A tryptophan on a strand of the target, a WYL domain-containing protein, lay against residues from three helices of an 82-residue minibinder. The rest of the site offered a second tryptophan, aliphatic side chains and several lysines.

Target sequence: MDNKEIKILYTNWKGETTIRRIIPKKIVFESNEWHKEEQWCLRAHDCDKDTERTFACKDIKQWTID

Starting binder: SNKNNLKILLTFLFLMFIYFLKQGDEEGLKNAKDSLKEILKNDKELFEEAKKAFIEYAKKQGDKELVEKIKKIIEEVEKEAQ

Structure prediction before any mutation:
């Protein structure tokens, strides 16, 4: 109950599409060293790597809640 | 389509708000509120869509207290933008 894990189908910069287990934390509109154009991003805890990561929202292809 | 991706984002925003409100997670609520501020700052049209969807979703949950909490958060975000 304290950790609501969600699975997303995410496409990385190489075009590889994989399932990621995440806990969503925050939505930001930003640029960074990996993408110079500002775009919508989801900051989330990556449960597989046990770390905070940023996902480009345009690359989240599907999600499941259960 | 970009509009469909933004609706996916709104879905995650709603899940974060509902979850954090139910758990009383003040840090999570602050992050969710900051997400609304980010939307308003960068896309007023998207913010207006999010506001309507947020209130409709809360009403469908049948929880009057939730509806009022969501309305207050939206009001605070709008006031801070003035």
């Amino acid at each position: 109950m304290d950790n609501k894990e969600i699975k997303i189908l995410y496409t990385n910069w190489k075009g590889e599409t994989t399932i990621r287990r995440i806990i969503p934390k925050k939505i930001v509109f930003e640029s960074n060293e990996w993408h110079k154009e500002e775009q919508w991003c989801l900051r989330a805890h990556d449960c597989d790597k046990d770390t905070e990561r940023t996902f480009a929202c345009k690359d989240i292809k599907q999600w499941t809640i259960d | 389509s970009n509009k469909n991706n933004l609706k996916i984002l709104l879905t995650f925003l709603f899940l974060m708000f509902i979850y954090f409100l139910k758990q009383g997670d003040e840090e999570g609520l602050k992050n969710a509120k900051d997400s609304l501020k980010e939307i308003l700052k960068n896309d007023k049209e998207l913010f207006e869509e999010a506001k309507k969807a947020f209130i409709e979703y809360a009403k469908k949950q049948g929880d009057k207290e939730l509806v009022e909490k969501i309305k207050k958060i939206i009001e605070e975000v709008e006031k801070e933008a003035q």

All structures were modelled, and the effect of each change was judged by computation, not measured. Each mutant was compared with the parent sequence, meaning the best design up to that point.

## Mutant 1: Y19F

Tyr19, in the binder's first helix, touched target Asp2 and Lys4 and hydrogen-bonded to the backbone of Asn3. Y19F was predicted to be neutral and was not kept. Phenylalanine rested against target Asn3 and Lys4, suggesting that the hydroxyl added little here.

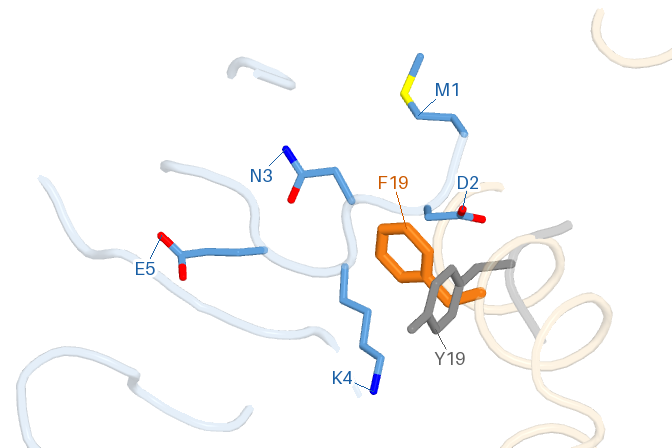
Y19F beside target Asp2, Asn3 and Lys4, with the old side chain gray, the new one orange and the target's residues blue. In every panel, a dashed line is a polar contact in that particular model; only those that persist from model to model count as bonds in the text.

## Mutant 2: N31L

In the second helix, binder Asn31 lay against target Lys26. N31L ranked worse, and the binder could no longer be placed reliably. A hydrocarbon side chain may have been a poor neighbor for the charged lysine.

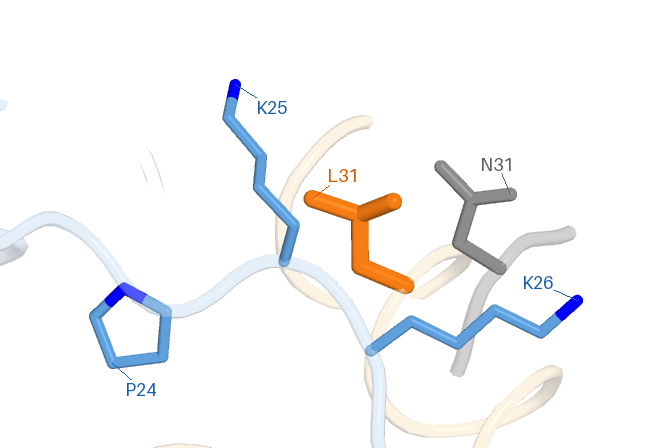
N31L with target Pro24, Lys25 and Lys26.

## Mutant 3: N42L

N42L replaced a binder asparagine that met target Phe29 and Trp40. The calculation disfavored it and gave no dependable binding mode. Leucine normally suits aromatic neighbors, so the contacts did not explain the result.

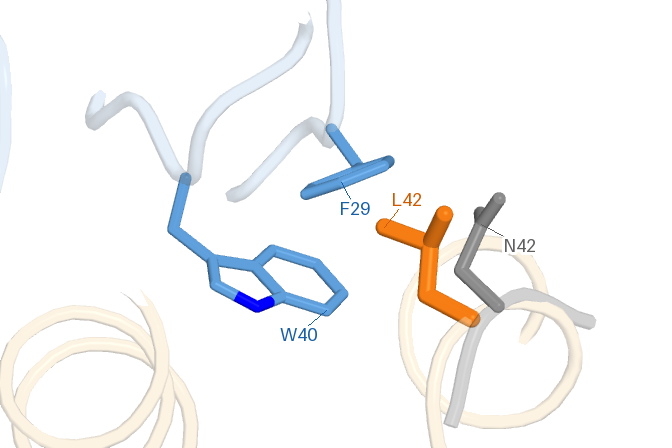
N42L laid onto the parent's pose, beside target Phe29 and Trp40.

## Mutant 4: I8Y

Binder Ile8, early in the first helix, leaned on target Trp63. I8Y brought a predicted loss and left the docking uncertain. The large, rigid ring perhaps fitted poorly beside the tryptophan.

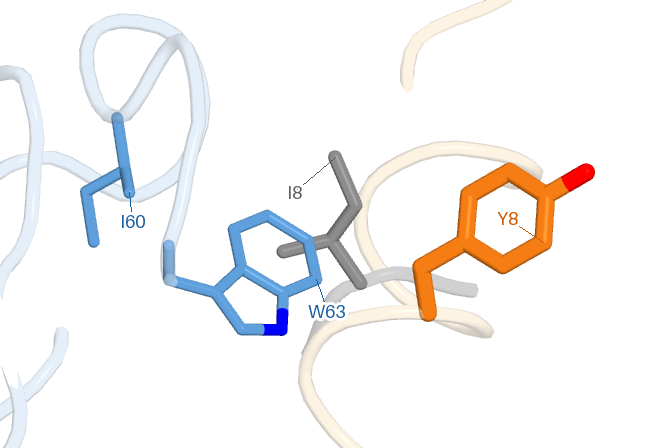
I8Y with target Ile60 and Trp63.

## Mutant 5: M16T

From the first helix, binder Met16 reached along the target strand from Pro24 to Ile27. The M16T mutant was expected to be a weaker binder. No trustworthy complex emerged, but short, polar threonine probably could not cover the same surface.

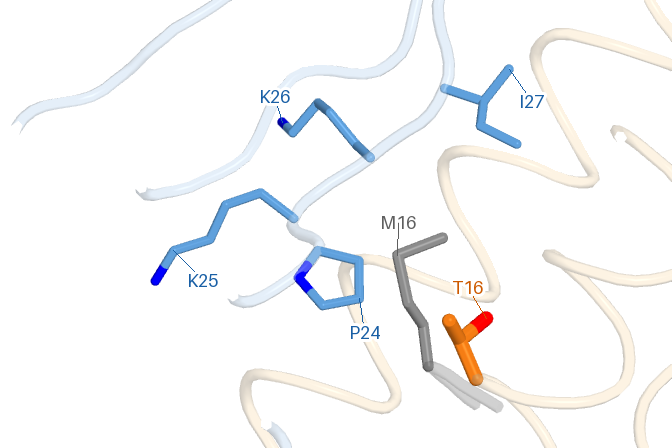
M16T beside target Pro24 through Ile27.

## Mutant 6: N31E

N31E put a negative charge in place of the binder asparagine touching target Lys26. It ranked level with the parent sequence and was set aside. Glutamate only grazed target Lys25 and Lys26, and binder Tyr19 lost its hydrogen bond to target Asn3. Together with N31L, this suggested that the position preferred polarity but gained little from charge.

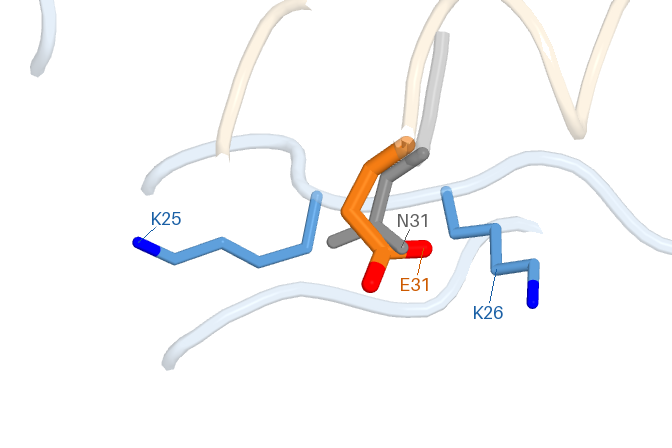
N31E with target Lys25 and Lys26.

## Mutant 7: L15A

Binder Leu15, in the first helix, sat against target Ile6 and Ile65. L15A was predicted to be deleterious. The binder's placement became doubtful, plausibly because a methyl group left those isoleucines uncovered.

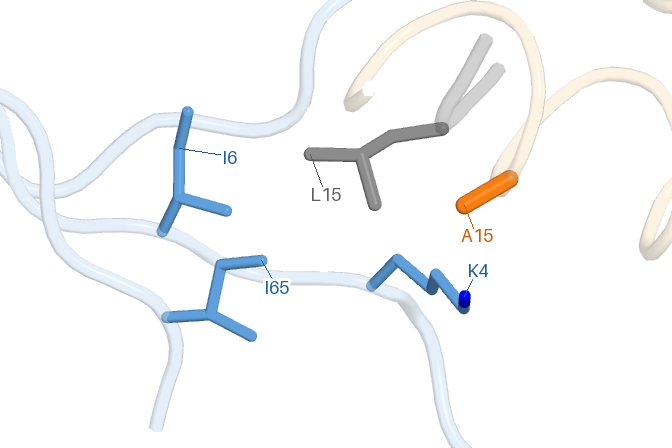
L15A with target Lys4, Ile6 and Ile65.

## Mutant 8: L15F

L15F exchanged the same leucine, beside target Ile6 and Ile65, for an aromatic residue. The calculation favored this mutant, which became the parent sequence. Phe15 contacted target Lys4, Ile6 and Pro24. Binder Thr11 gained a hydrogen bond to target Trp63, while binder Tyr19 lost its bond to Asn3. Taken with L15A, the result implied that this patch rewarded a larger hydrophobic surface.

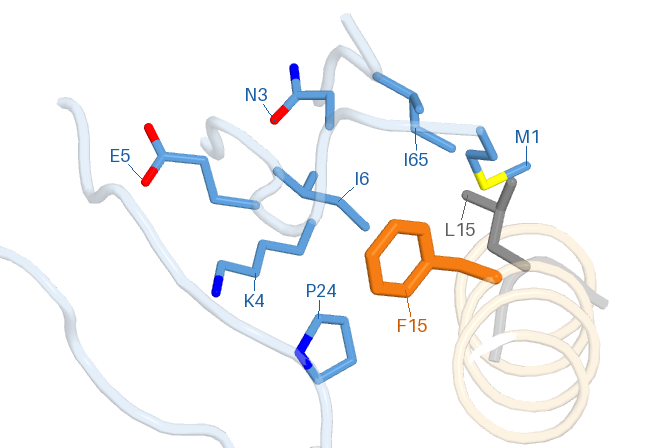
L15F among target residues including Lys4, Ile6, Pro24 and Ile65.

## Mutant 9: K22Y

Late in the first helix, binder Lys22 just brushed target Met1. K22Y ranked worse. Tyrosine found no lasting partner on the target, and the contacts offered no clear cause.

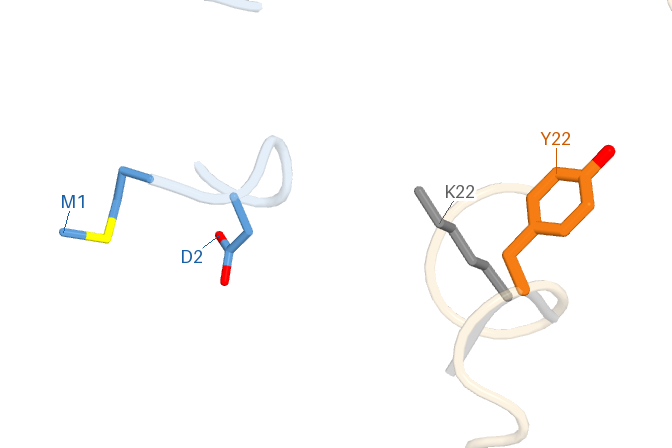
K22Y with target Met1 and Asp2.

## Mutant 10: A32L/S35P/E38R

These changes all lay in the binder's second helix. Ala32 had no persistent target contact, while Ser35 touched target Ile27 and hydrogen-bonded to its backbone. Binder Glu38 lay against target Val28, Phe29 and Trp40 and bonded to the Phe29 backbone. The combination gave a predicted gain and was carried forward.

The binder shifted, and both backbone bonds disappeared. Pro35 met target Ile27 and Trp40, Arg38 lay against Phe29 and Trp40, and Leu32 stayed off the interface. Binder Phe12 traded target Ile6 for Ile27 and Trp63, and Phe15 also reached Trp63. Binder Ile8 lost contact with target Cys57, and Thr11 lost its bond to Trp63. Better nonpolar packing may have outweighed the lost bonds, but no single change could be credited.

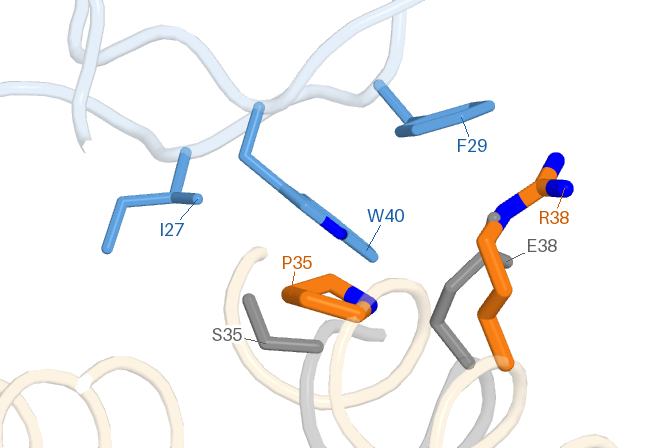
S35P/E38R with target Ile27, Phe29 and Trp40, the old binder laid onto the new pose.

## Mutant 11: I8K

I8K gave a positive charge to the binder position resting on target Trp63. The predicted effect was neutral, so isoleucine stayed. Lysine still touched Trp63 and hydrogen-bonded to the backbone of target Ile60, but repulsion from target Lys61 may have offset that bond. Its flexible chain apparently fitted where tyrosine, in an earlier parent sequence, had not.

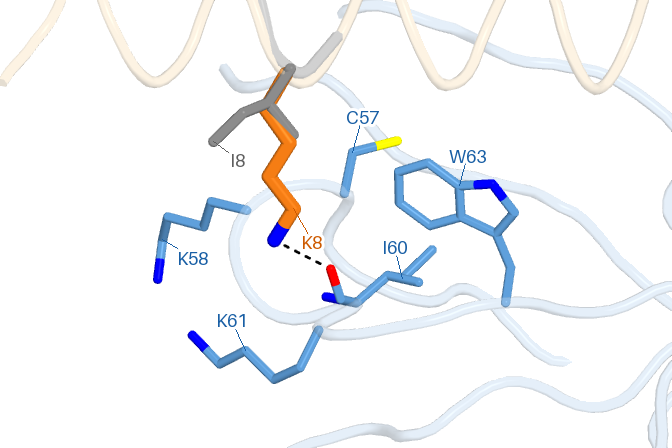
I8K with target residues including Ile60, Lys61 and Trp63.

## Mutant 12: P35N

Binder Pro35 nestled against target Ile27 and Trp40. P35N was disfavored by the calculation. Asparagine kept both contacts, it and binder Asn31 bonded to the Ile27 backbone, and binder Ile39 reached Trp40. However, binder Phe12 lost target Ile27, and binder Phe20 lost target Lys25. Polar groups must shed water to pair up, so the new bonds may not have repaid the lost packing.

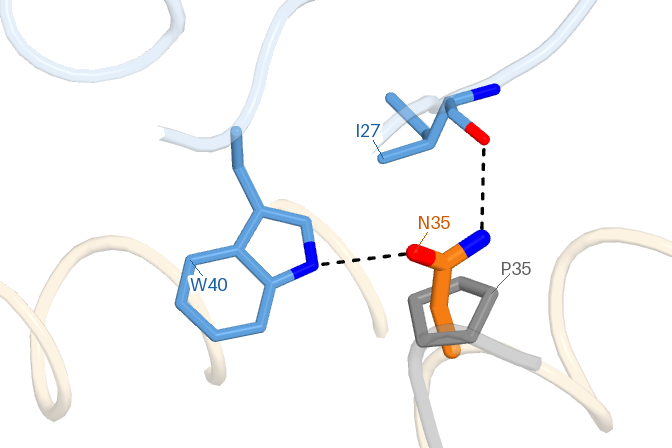
P35N with target Ile27 and Trp40.

## Mutant 13: G28I

Gly28, in the binder's second helix, had only a glancing contact with target Lys25. G28I led to a predicted loss. Isoleucine reached target Ile27, binder Asn31 bonded to that residue's backbone, and binder Phe12 and Leu13 picked up target Cys57 and Trp40, respectively. Yet Phe12 left Ile27, and binder Gln23 and Asp25 lost hydrogen bonds to target Lys4 and Asn3. The added bulk seemed to unseat more useful contacts than it made.

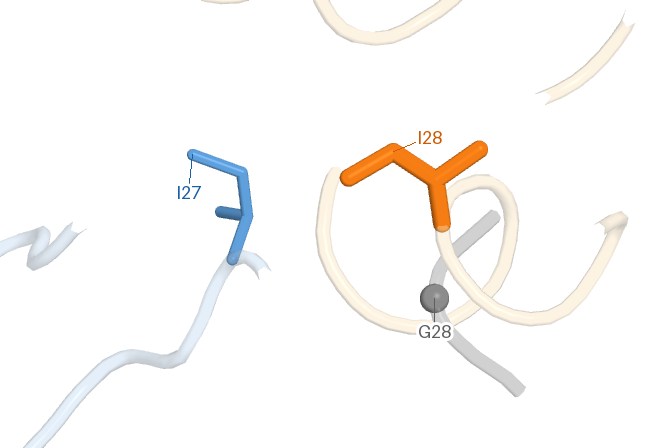
G28I beside target Ile27, the old binder laid onto the new pose.

## Mutant 14: L13I

Binder Leu13, in the first helix, pressed on target Ile27. L13I ranked better and joined the parent sequence. Isoleucine only skimmed Ile27, while binder Ile39 gained target Trp40 and binder Phe12 lost target Ile60. Branching nearer the backbone may have adjusted how the helices sat, though the local contact did not explain the gain.

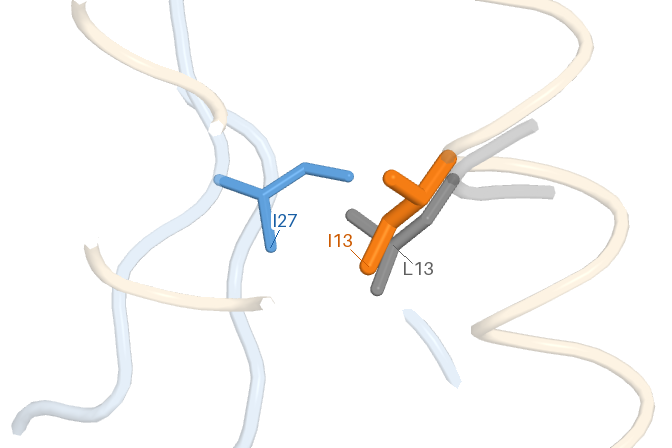
L13I beside target Ile27.

## Mutant 15: I8K/F12L/L21I

In the binder's first helix, Ile8 touched target Trp63, Phe12 met Ile27, Leu42 and Trp63, and Leu21 had no regular target partner. Changing all three gave neither a predicted gain nor a loss, and the parent sequence stood. Lys8 kept Trp63 and bonded to the backbones of target Cys57 and Ile60. Leu12 retained Ile27 and Trp63 but not Leu42, Ile21 remained off the interface, and binder Ile39 lost target Trp40. New bonds and reduced packing may have balanced out.

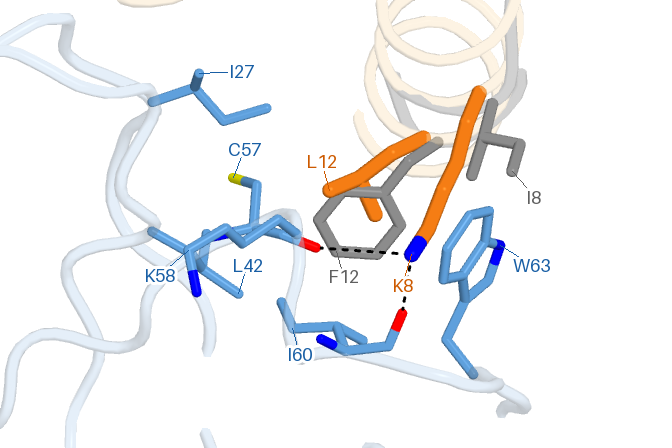
I8K/F12L with target residues including Ile27, Leu42, Cys57, Ile60 and Trp63.

## Mutant 16: F12L

F12L alone removed the binder ring that contacted target Ile27, Leu42 and Trp63. It ranked about equal to the parent sequence and was not adopted. Leucine held Ile27 and Trp63, and binder Met16 gained target Lys26. An aliphatic side chain therefore seemed sufficient here.

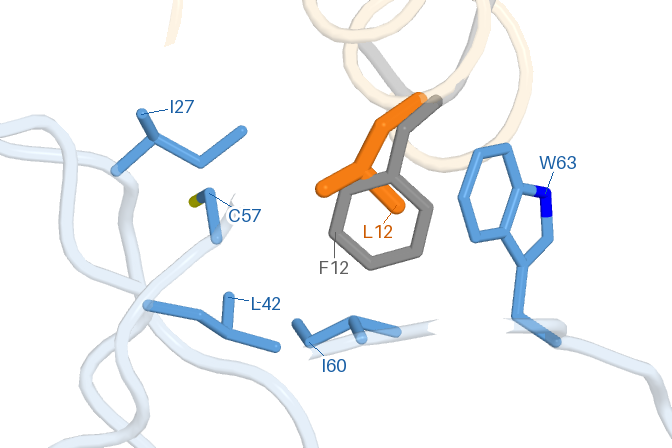
F12L with target residues including Ile27, Leu42 and Trp63.

## What the target wanted

The best design carried L13I/L15F/A32L/S35P/E38R. It ranked far better than the start, and its interface was predicted with confidence.

Final binder: SNKNNLKILLTFIFFMFIYFLKQGDEEGLKNLKDPLKRILKNDKELFEEAKKAFIEYAKKQGDKELVEKIKKIIEEVEKEAQ

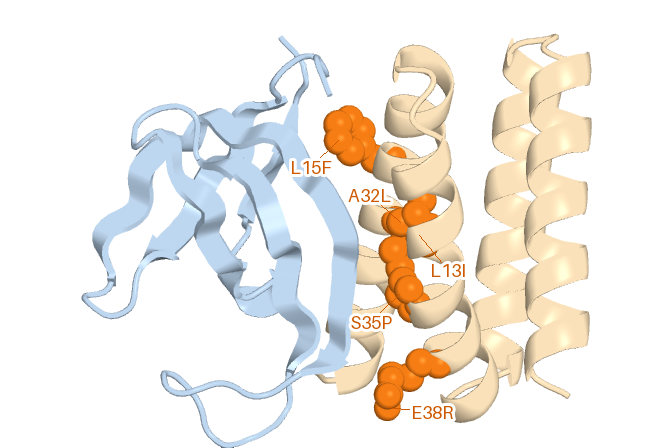
The final complex, with the target pale blue, the binder pale orange and side chains that differ from the start as orange spheres.

The predictions favored a hydrophobic face on the binder's first helix, where Ile8, Leu9, Phe12, Phe15 and Met16 covered target Ile6, Ile27, Trp40, Leu42, Trp63 and Ile65. They preferred a large aromatic at position 15, methionine over threonine at 16, and isoleucine over leucine at 13. Position 12 tolerated leucine, and position 8 tolerated lysine.

On the second helix, the favored arrangement set Pro35, Arg38 and Ile39 against target Trp40, although the proline and arginine were only introduced together with Leu32. At the polar edge, binder Tyr19, Gln23 and Asp25 hydrogen-bonded to target Asn3 or Lys4, and position 31 suited a polar side chain beside target Lys26.

The calculation disfavored smaller side chains at binder positions 15 and 16, tyrosine at 8 or 22, leucine at 31 or 42, isoleucine at 28, and asparagine in place of Pro35. Extra hydrogen bonds to the target's backbone were not in themselves enough for a predicted gain.